Designing a minibinder against a GCN5 family acetyltransferase

A bulky tryptophan marks one end of the site on this target, a GCN5 family acetyltransferase from Pseudomonadota. Beside it lie a helix face of mixed polar and nonpolar residues and the target's first strand.

Target sequence: MHTIRHSERKDIEQIRQLYAEPSNYSATLQGPHPSTELWEARLSQNNAGAISLVAVSGEEILGQLGLHIEQNPRRKHVAAIGMGVKTNARRQGVGDALMLAAIEIAEQWQAISRIELSVYTDNLAALALYEKHGFIKEGLCKNYAFKNGQYVDVYMMARCKTA

Starting binder: MKILKEGEVKEITWEEAKKLVEEYAEELKKEDPSYRMFLAVIDNTENYILYALHIFNDDGETYDFYAILKKGEKGKVYFSDDSVTIKEILKRL

In silico complex, binder last:
Amino acid sequence: MHTIRHSERKDIEQIRQLYAEPSNYSATLQGPHPSTELWEARLSQNNAGAISLVAVSGEEILGQLGLHIEQNPRRKHVAAIGMGVKTNARRQGVGDALMLAAIEIAEQWQAISRIELSVYTDNLAALALYEKHGFIKEGLCKNYAFKNGQYVDVYMMARCKTA
Amino acid sequence: MKILKEGEVKEITWEEAKKLVEEYAEELKKEDPSYRMFLAVIDNTENYILYALHIFNDDGETYDFYAILKKGEKGKVYFSDDSVTIKEILKRL
Repeated sequence: MHTIRHSERKDIEQIRQLYAEPSNYSATLQGPHPSTELWEARLSQNNAGAISLVAVSGEEILGQLGLHIEQNPRRKHVAAIGMGVKTNARRQGVGDALMLAAIEIAEQWQAISRIELSVYTDNLAALALYEKHGFIKEGLCKNYAFKNGQYVDVYMMARCKTA
Repeated sequence: MKILKEGEVKEITWEEAKKLVEEYAEELKKEDPSYRMFLAVIDNTENYILYALHIFNDDGETYDFYAILKKGEKGKVYFSDDSVTIKEILKRL
């Protein structure tokens, strides 16, 4: 059984290694050589509205999800998600577990009614995961990022909890 | 198989709560073998730990259970599938 928990300082090196995998950094805006210092800063407990979850099996971290609650008072009902799953742990339900935990925290405990994310249009596995969890495409952003020598499009997606 | 009445809170051990949910997941797998179970630590404060136990399948169907472990009280949780009731209990902690 996998466990979802808040990340801890001891997790930083495995999280860095997770996002150093080509399938993870090429699917995000992360660079190909992430530093330990960068991840220490991101996972600092001083980041208001930042929640970091890890999926663990024993000592191994199988995935990470960042839930970033908007700090602007007029957007305090909104959060954004970014996530990565270890290549050899895919198809084990890790992405689903991270997503379920994040939605639970956001909607039931943080008063979030809108969760948003962006995803490269060619990332079919992520699209399927997000649609399964109630995310709906709201827009297409042309030439959103530069990836592997090409400009790529993203979908902007959101899950909105109705009252 | 029913493990909780509507709005019920059981005061049981954490191991008993996990076993009840595990048994329910095994019953669900008889109908759909894609059901699986995950444990989430939703909140960990100086006063309590809030656990969630999720059962879900490939179609996105979920069953959710909650357990509150009050720190300083040995081995027992408030166990329920009703998030409103869980929130009421947490307000008193």

All structures and outcomes here are computed predictions, not measurements. Each trial alters the working design, the best so far.

1. Q: Binder F56, on strand 3, rests against target D96 and L100. What does F56W do? A: It is predicted to weaken binding, and the binder has no reliable placement. The larger indole may not fit against the helix.

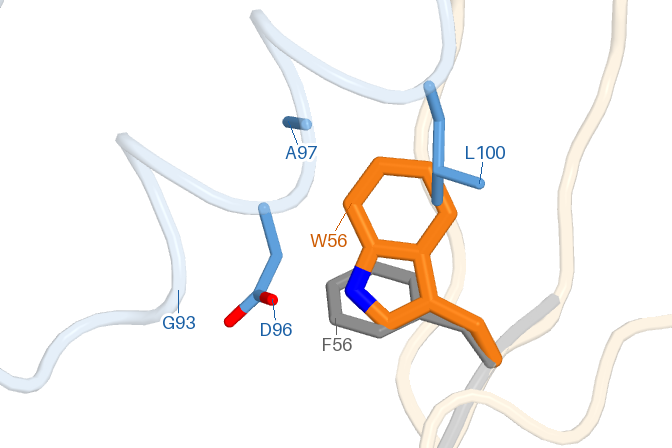
F56W, overlaid on the earlier pose, with the old side chain gray, the new one orange and target G93, D96, A97 and L100 blue. Here and below, any dashes link polar atoms that lie close in one sampled model; the text follows the consensus of the predictions, so the two can differ.

2. Q: Binder H54, also on strand 3, only grazes target E104. How does H54F fare? A: The modelled interface deteriorates. No dependable pose emerges, so contacts cannot explain why, though losing a polar group near the glutamate may matter in this design.

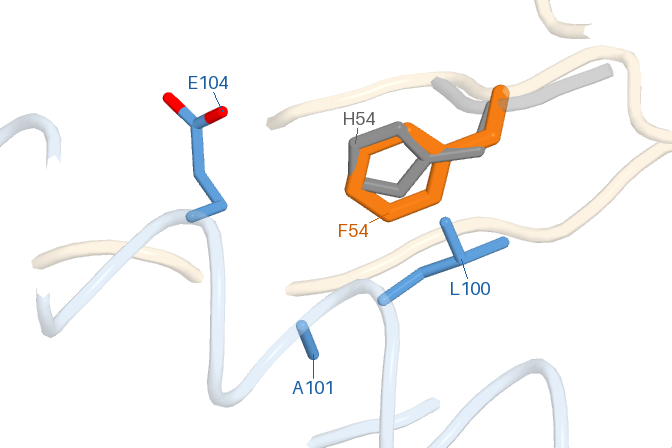
H54F, overlaid on the earlier pose, with target L100, A101 and E104.

3. Q: Binder K87, on helix 2, lies against target Q108 and W109 and hydrogen bonds to Q108's side chain and backbone. What follows from K87L? A: The predicted effect is negative, and the docking becomes uncertain. Leucine cannot donate those hydrogen bonds, a likely cause.

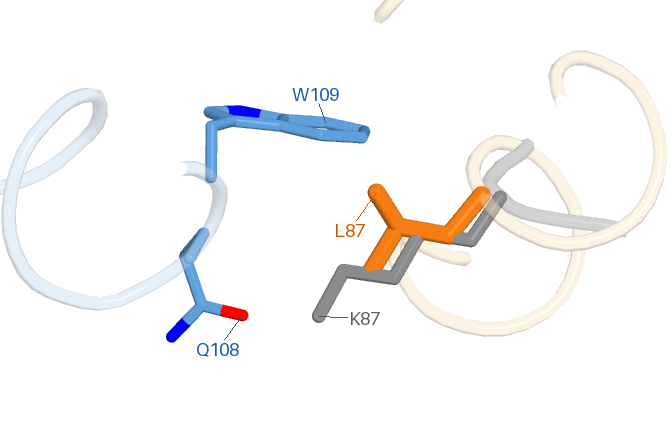
K87L, overlaid on the earlier pose, with target Q108 and W109.

4. Q: Binder M37, on strand 2, touches target M1. Does M37L matter? A: Predicted binding is about the same. Leucine keeps the contact, suggesting that either nonpolar side chain serves. M37 stays.

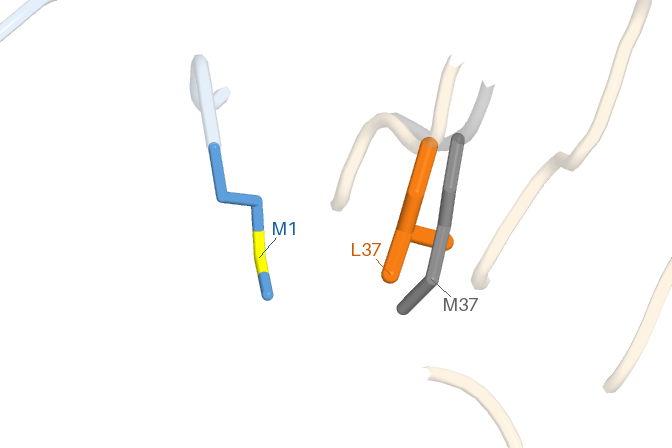
M37L beside target M1.

5. Q: Binder L39, on strand 2, contacts target M1 and T3 and pairs its backbone with target H2 and I4. What about L39D? A: The predicted effect is roughly neutral, but the binder adopts a different pose, where aspartate has no lasting target contact. The tie therefore says little about charge in the original arrangement. L39 stays.

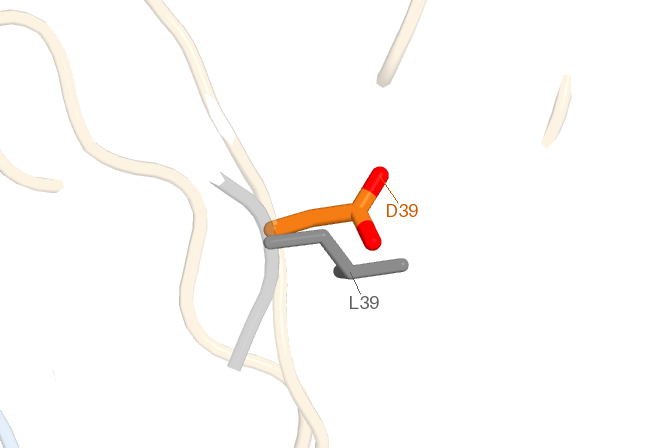
L39D, with the old binder overlaid on the new pose and no target residue near enough to draw.

6. Q: Binder D58, in a loop, hydrogen bonds through its backbone to target K132. What does D58E bring? A: The modelled interface holds level. The bond persists, presumably because it depends little on side chain length. The starting binder remains the working design.

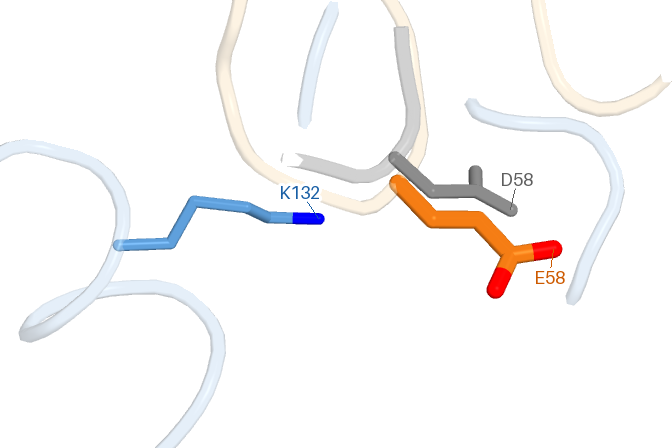
D58E beside target K132.

7. Q: Binder Y66, on strand 4, leans on target E104 and hydrogen bonds to it. What happens with Y66R? A: It is predicted to boost binding greatly. Arginine forms a salt bridge with E104, and pairing opposite charges probably drives the gain. Elsewhere, binder R36 gains a hydrogen bond to the backbone of target R91 and contact with target Q92. The change is kept.

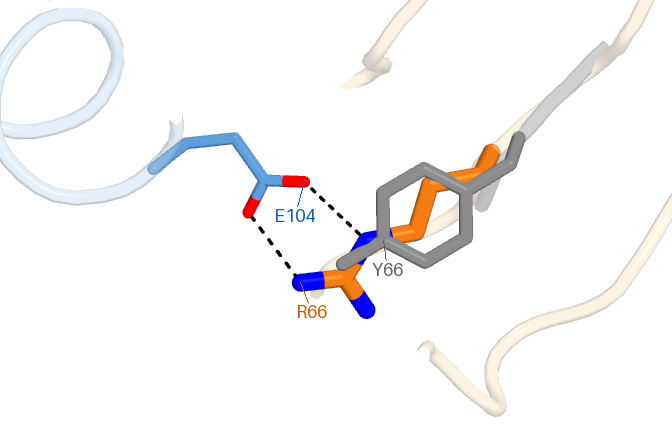
Y66R beside target E104.

8. Q: Binder N57, on strand 3, just brushes target K132. How does N57L turn out? A: It is expected to hurt badly, and leaves no trustworthy pose. So faint a contact does not explain the loss; perhaps asparagine supports the binder's adjoining turn.

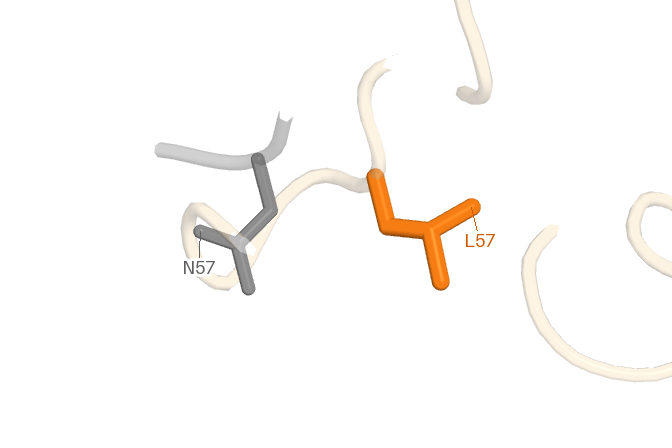
N57L, with no target residue near enough to draw.

9. Q: Binder L39 still touches target M1 and T3 and pairs with target H2 and I4. What does L39P do? A: The modelled interface deteriorates sharply. Proline retains only the T3 contact and the I4 bond, while binder R36 loses target R91 and Q92, and binder F38 loses target G93. With its rigid ring and no amide hydrogen, proline probably distorts the strand and displaces its neighbours.

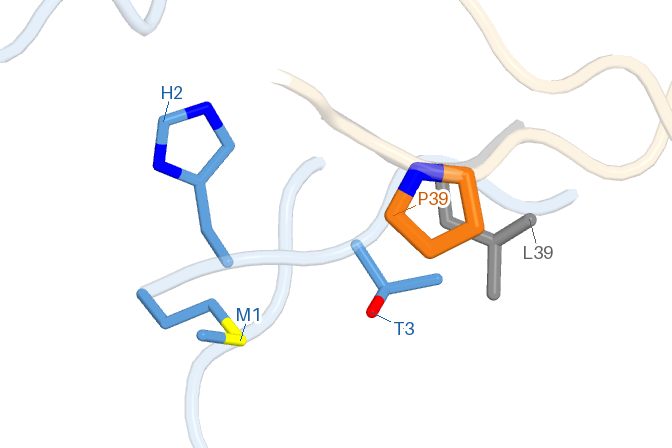
L39P with target M1, H2 and T3.

10. Q: Binder I86, on helix 2, sits against target W109. What comes of I86V? A: Binding is expected to stay much the same. Valine still reaches the tryptophan, so the extra carbon seems dispensable. I86 stays.

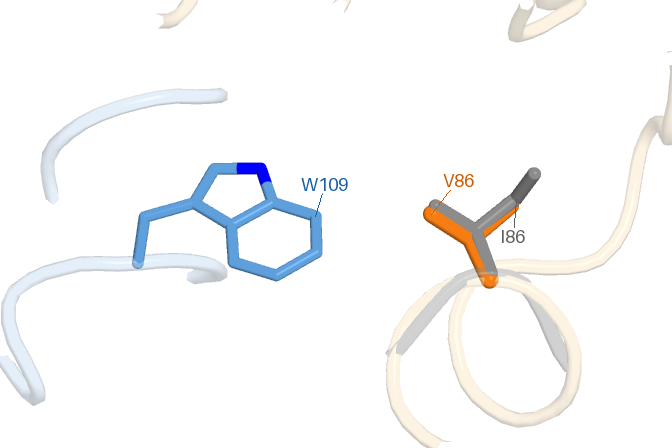
I86V beside target W109.

11. Q: Binder R66 makes the salt bridge to target E104. How does R66Q compare? A: It is predicted to diminish binding severely. Glutamine hardly reaches E104, and a new hydrogen bond from binder H54 to that glutamate does not compensate. Since tyrosine also trails arginine, positive charge with long reach seems to be what counts.

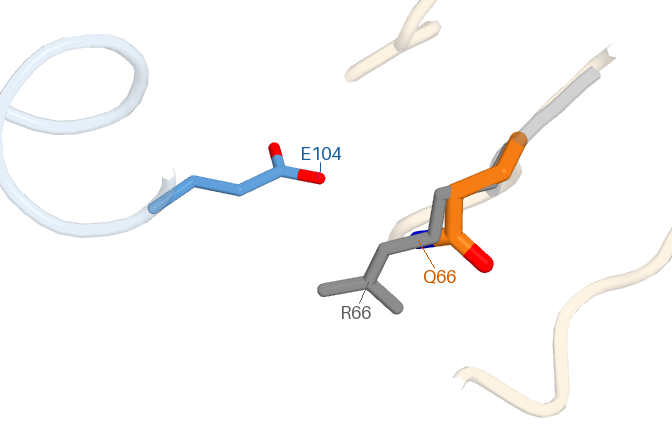
R66Q beside target E104.

12. Q: Binder F56 now covers target G93, D96, A97 and L100. What is the result of F56S? A: The predicted effect is strongly negative. Serine only skims L100. Binder F38 loses target I4 and V94, and binder K87 stops packing against target Q108, although the backbone of binder N57 gains a bond to target K132. With tryptophan also worse, this patch appears to suit a ring of phenylalanine's size.

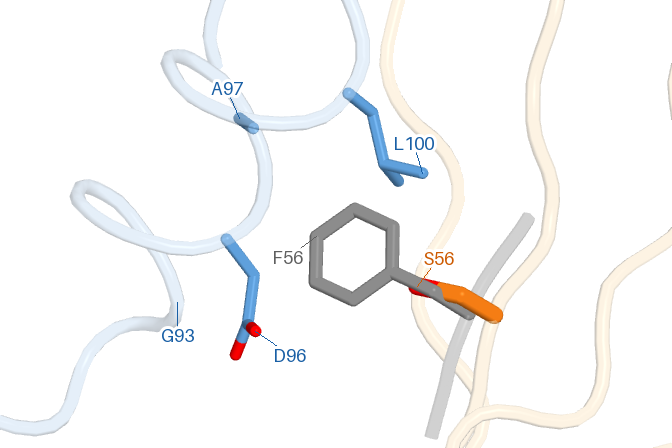
F56S with target G93, D96, A97 and L100.

13. Q: Binder L39 meets target M1 and T3 and bonds to the backbone of target H2 and I4. Where does L39I lead? A: Predicted binding scarcely moves, and L39 stays. Isoleucine keeps the M1 contact and the I4 bond. It loses the H2 bond just as proline does, so proline's penalty more likely reflects wider disruption than that one bond.

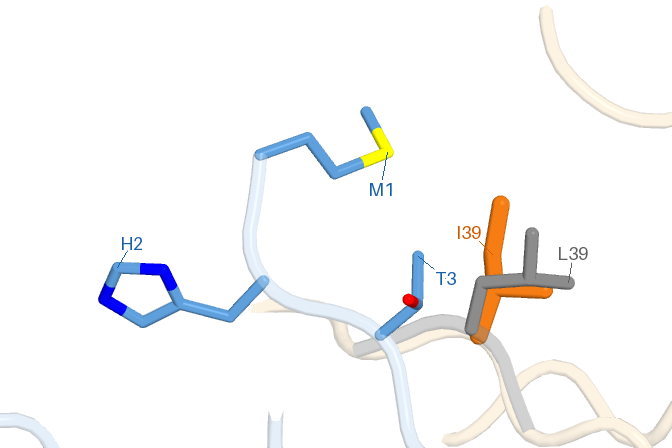
L39I with target M1, H2 and T3.

14. Q: Binder A40, on strand 2, touches target I4. What does A40L do? A: The modelled interface improves. Leucine reaches target A101, E104 and I105 as well as I4, probably filling space between the target's strand and helix. Binder E22 and H54 gain contact with target M1 and E104 respectively, and the backbone of binder I42 bonds to target H6. Binder F38 and I42 let go of target G93 and I105 respectively. L40 joins the working design.

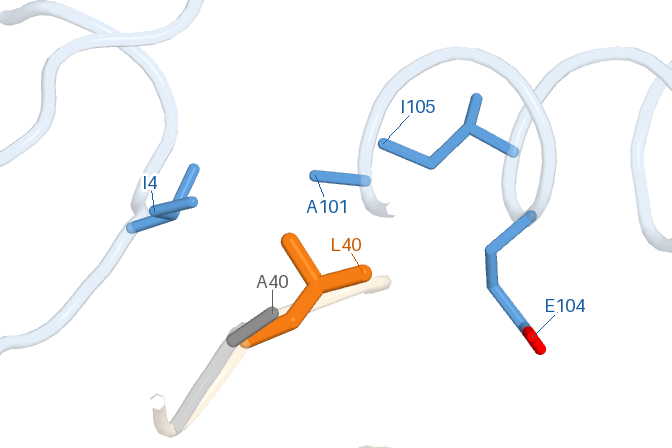
A40L with target I4, A101, E104 and I105.

15. Q: Binder D64, on strand 4, has no consistent contact with the target. How does D64T fare? A: It is predicted to strengthen binding. Threonine only grazes target E104, and binder E22 loses target M1, so contacts explain little. Removing a negative charge near E104 may ease repulsion. T64 is carried forward.

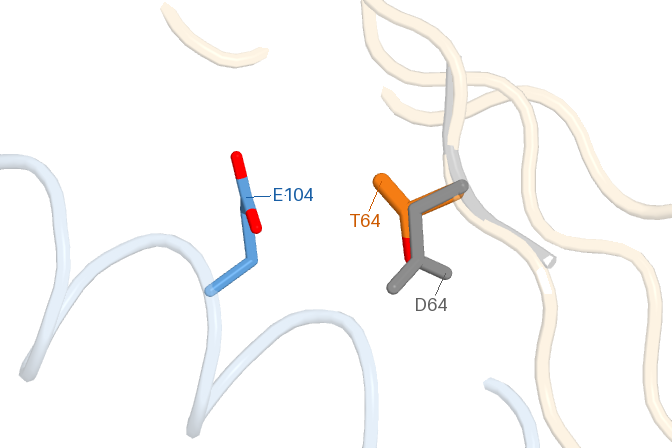
D64T beside target E104.

16. Q: Binder H54 now rests on target L100 and E104. What does H54F do in this setting? A: The predicted effect is about neutral, so H54 stays. Phenylalanine keeps both contacts and adds target A101, while binder F38 regains target G93 and binder I42 loses target E104. The same change is unfavorable in trial 2; the changes kept since may anchor the binder enough to tolerate it.

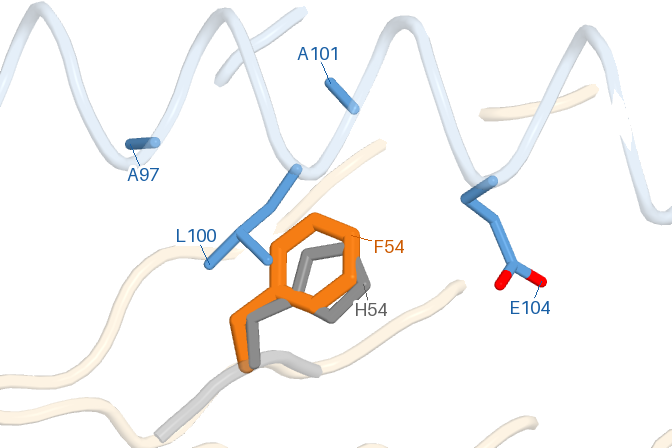
H54F with target A97, L100, A101 and E104.

The best design overall carries Y66R, A40L and D64T. Its interface is confidently modelled, and it is predicted to bind far better than the start.

Final binder: MKILKEGEVKEITWEEAKKLVEEYAEELKKEDPSYRMFLLVIDNTENYILYALHIFNDDGETYTFRAILKKGEKGKVYFSDDSVTIKEILKRL

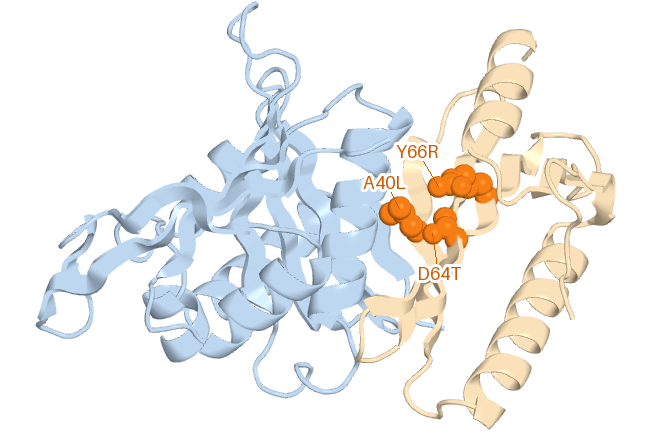
The final complex, with the target pale blue, the binder pale orange and side chains that differ from the start as orange spheres.

The predictions favor a binder whose strand 2 pairs with the target's first strand through the backbone of positions 39, 41 and 42, with F38 and a leucine at 40 supplying nonpolar bulk against the target's strand and helix. Near target E104, they favor arginine at binder position 66 and uncharged threonine over aspartate at 64. Phenylalanine suits binder position 56, over target A97 and L100. On binder helix 2, K87 hydrogen bonds to target Q108, while nonpolar I86 and L90 join binder L50 around target W109.

Binder positions 37, 39, 58 and 86 tolerate the conservative swaps tried. The predictions argue against proline in the pairing strand, a neutral residue at 66, a larger or much smaller side chain at 56, and leucine in place of binder N57 or K87.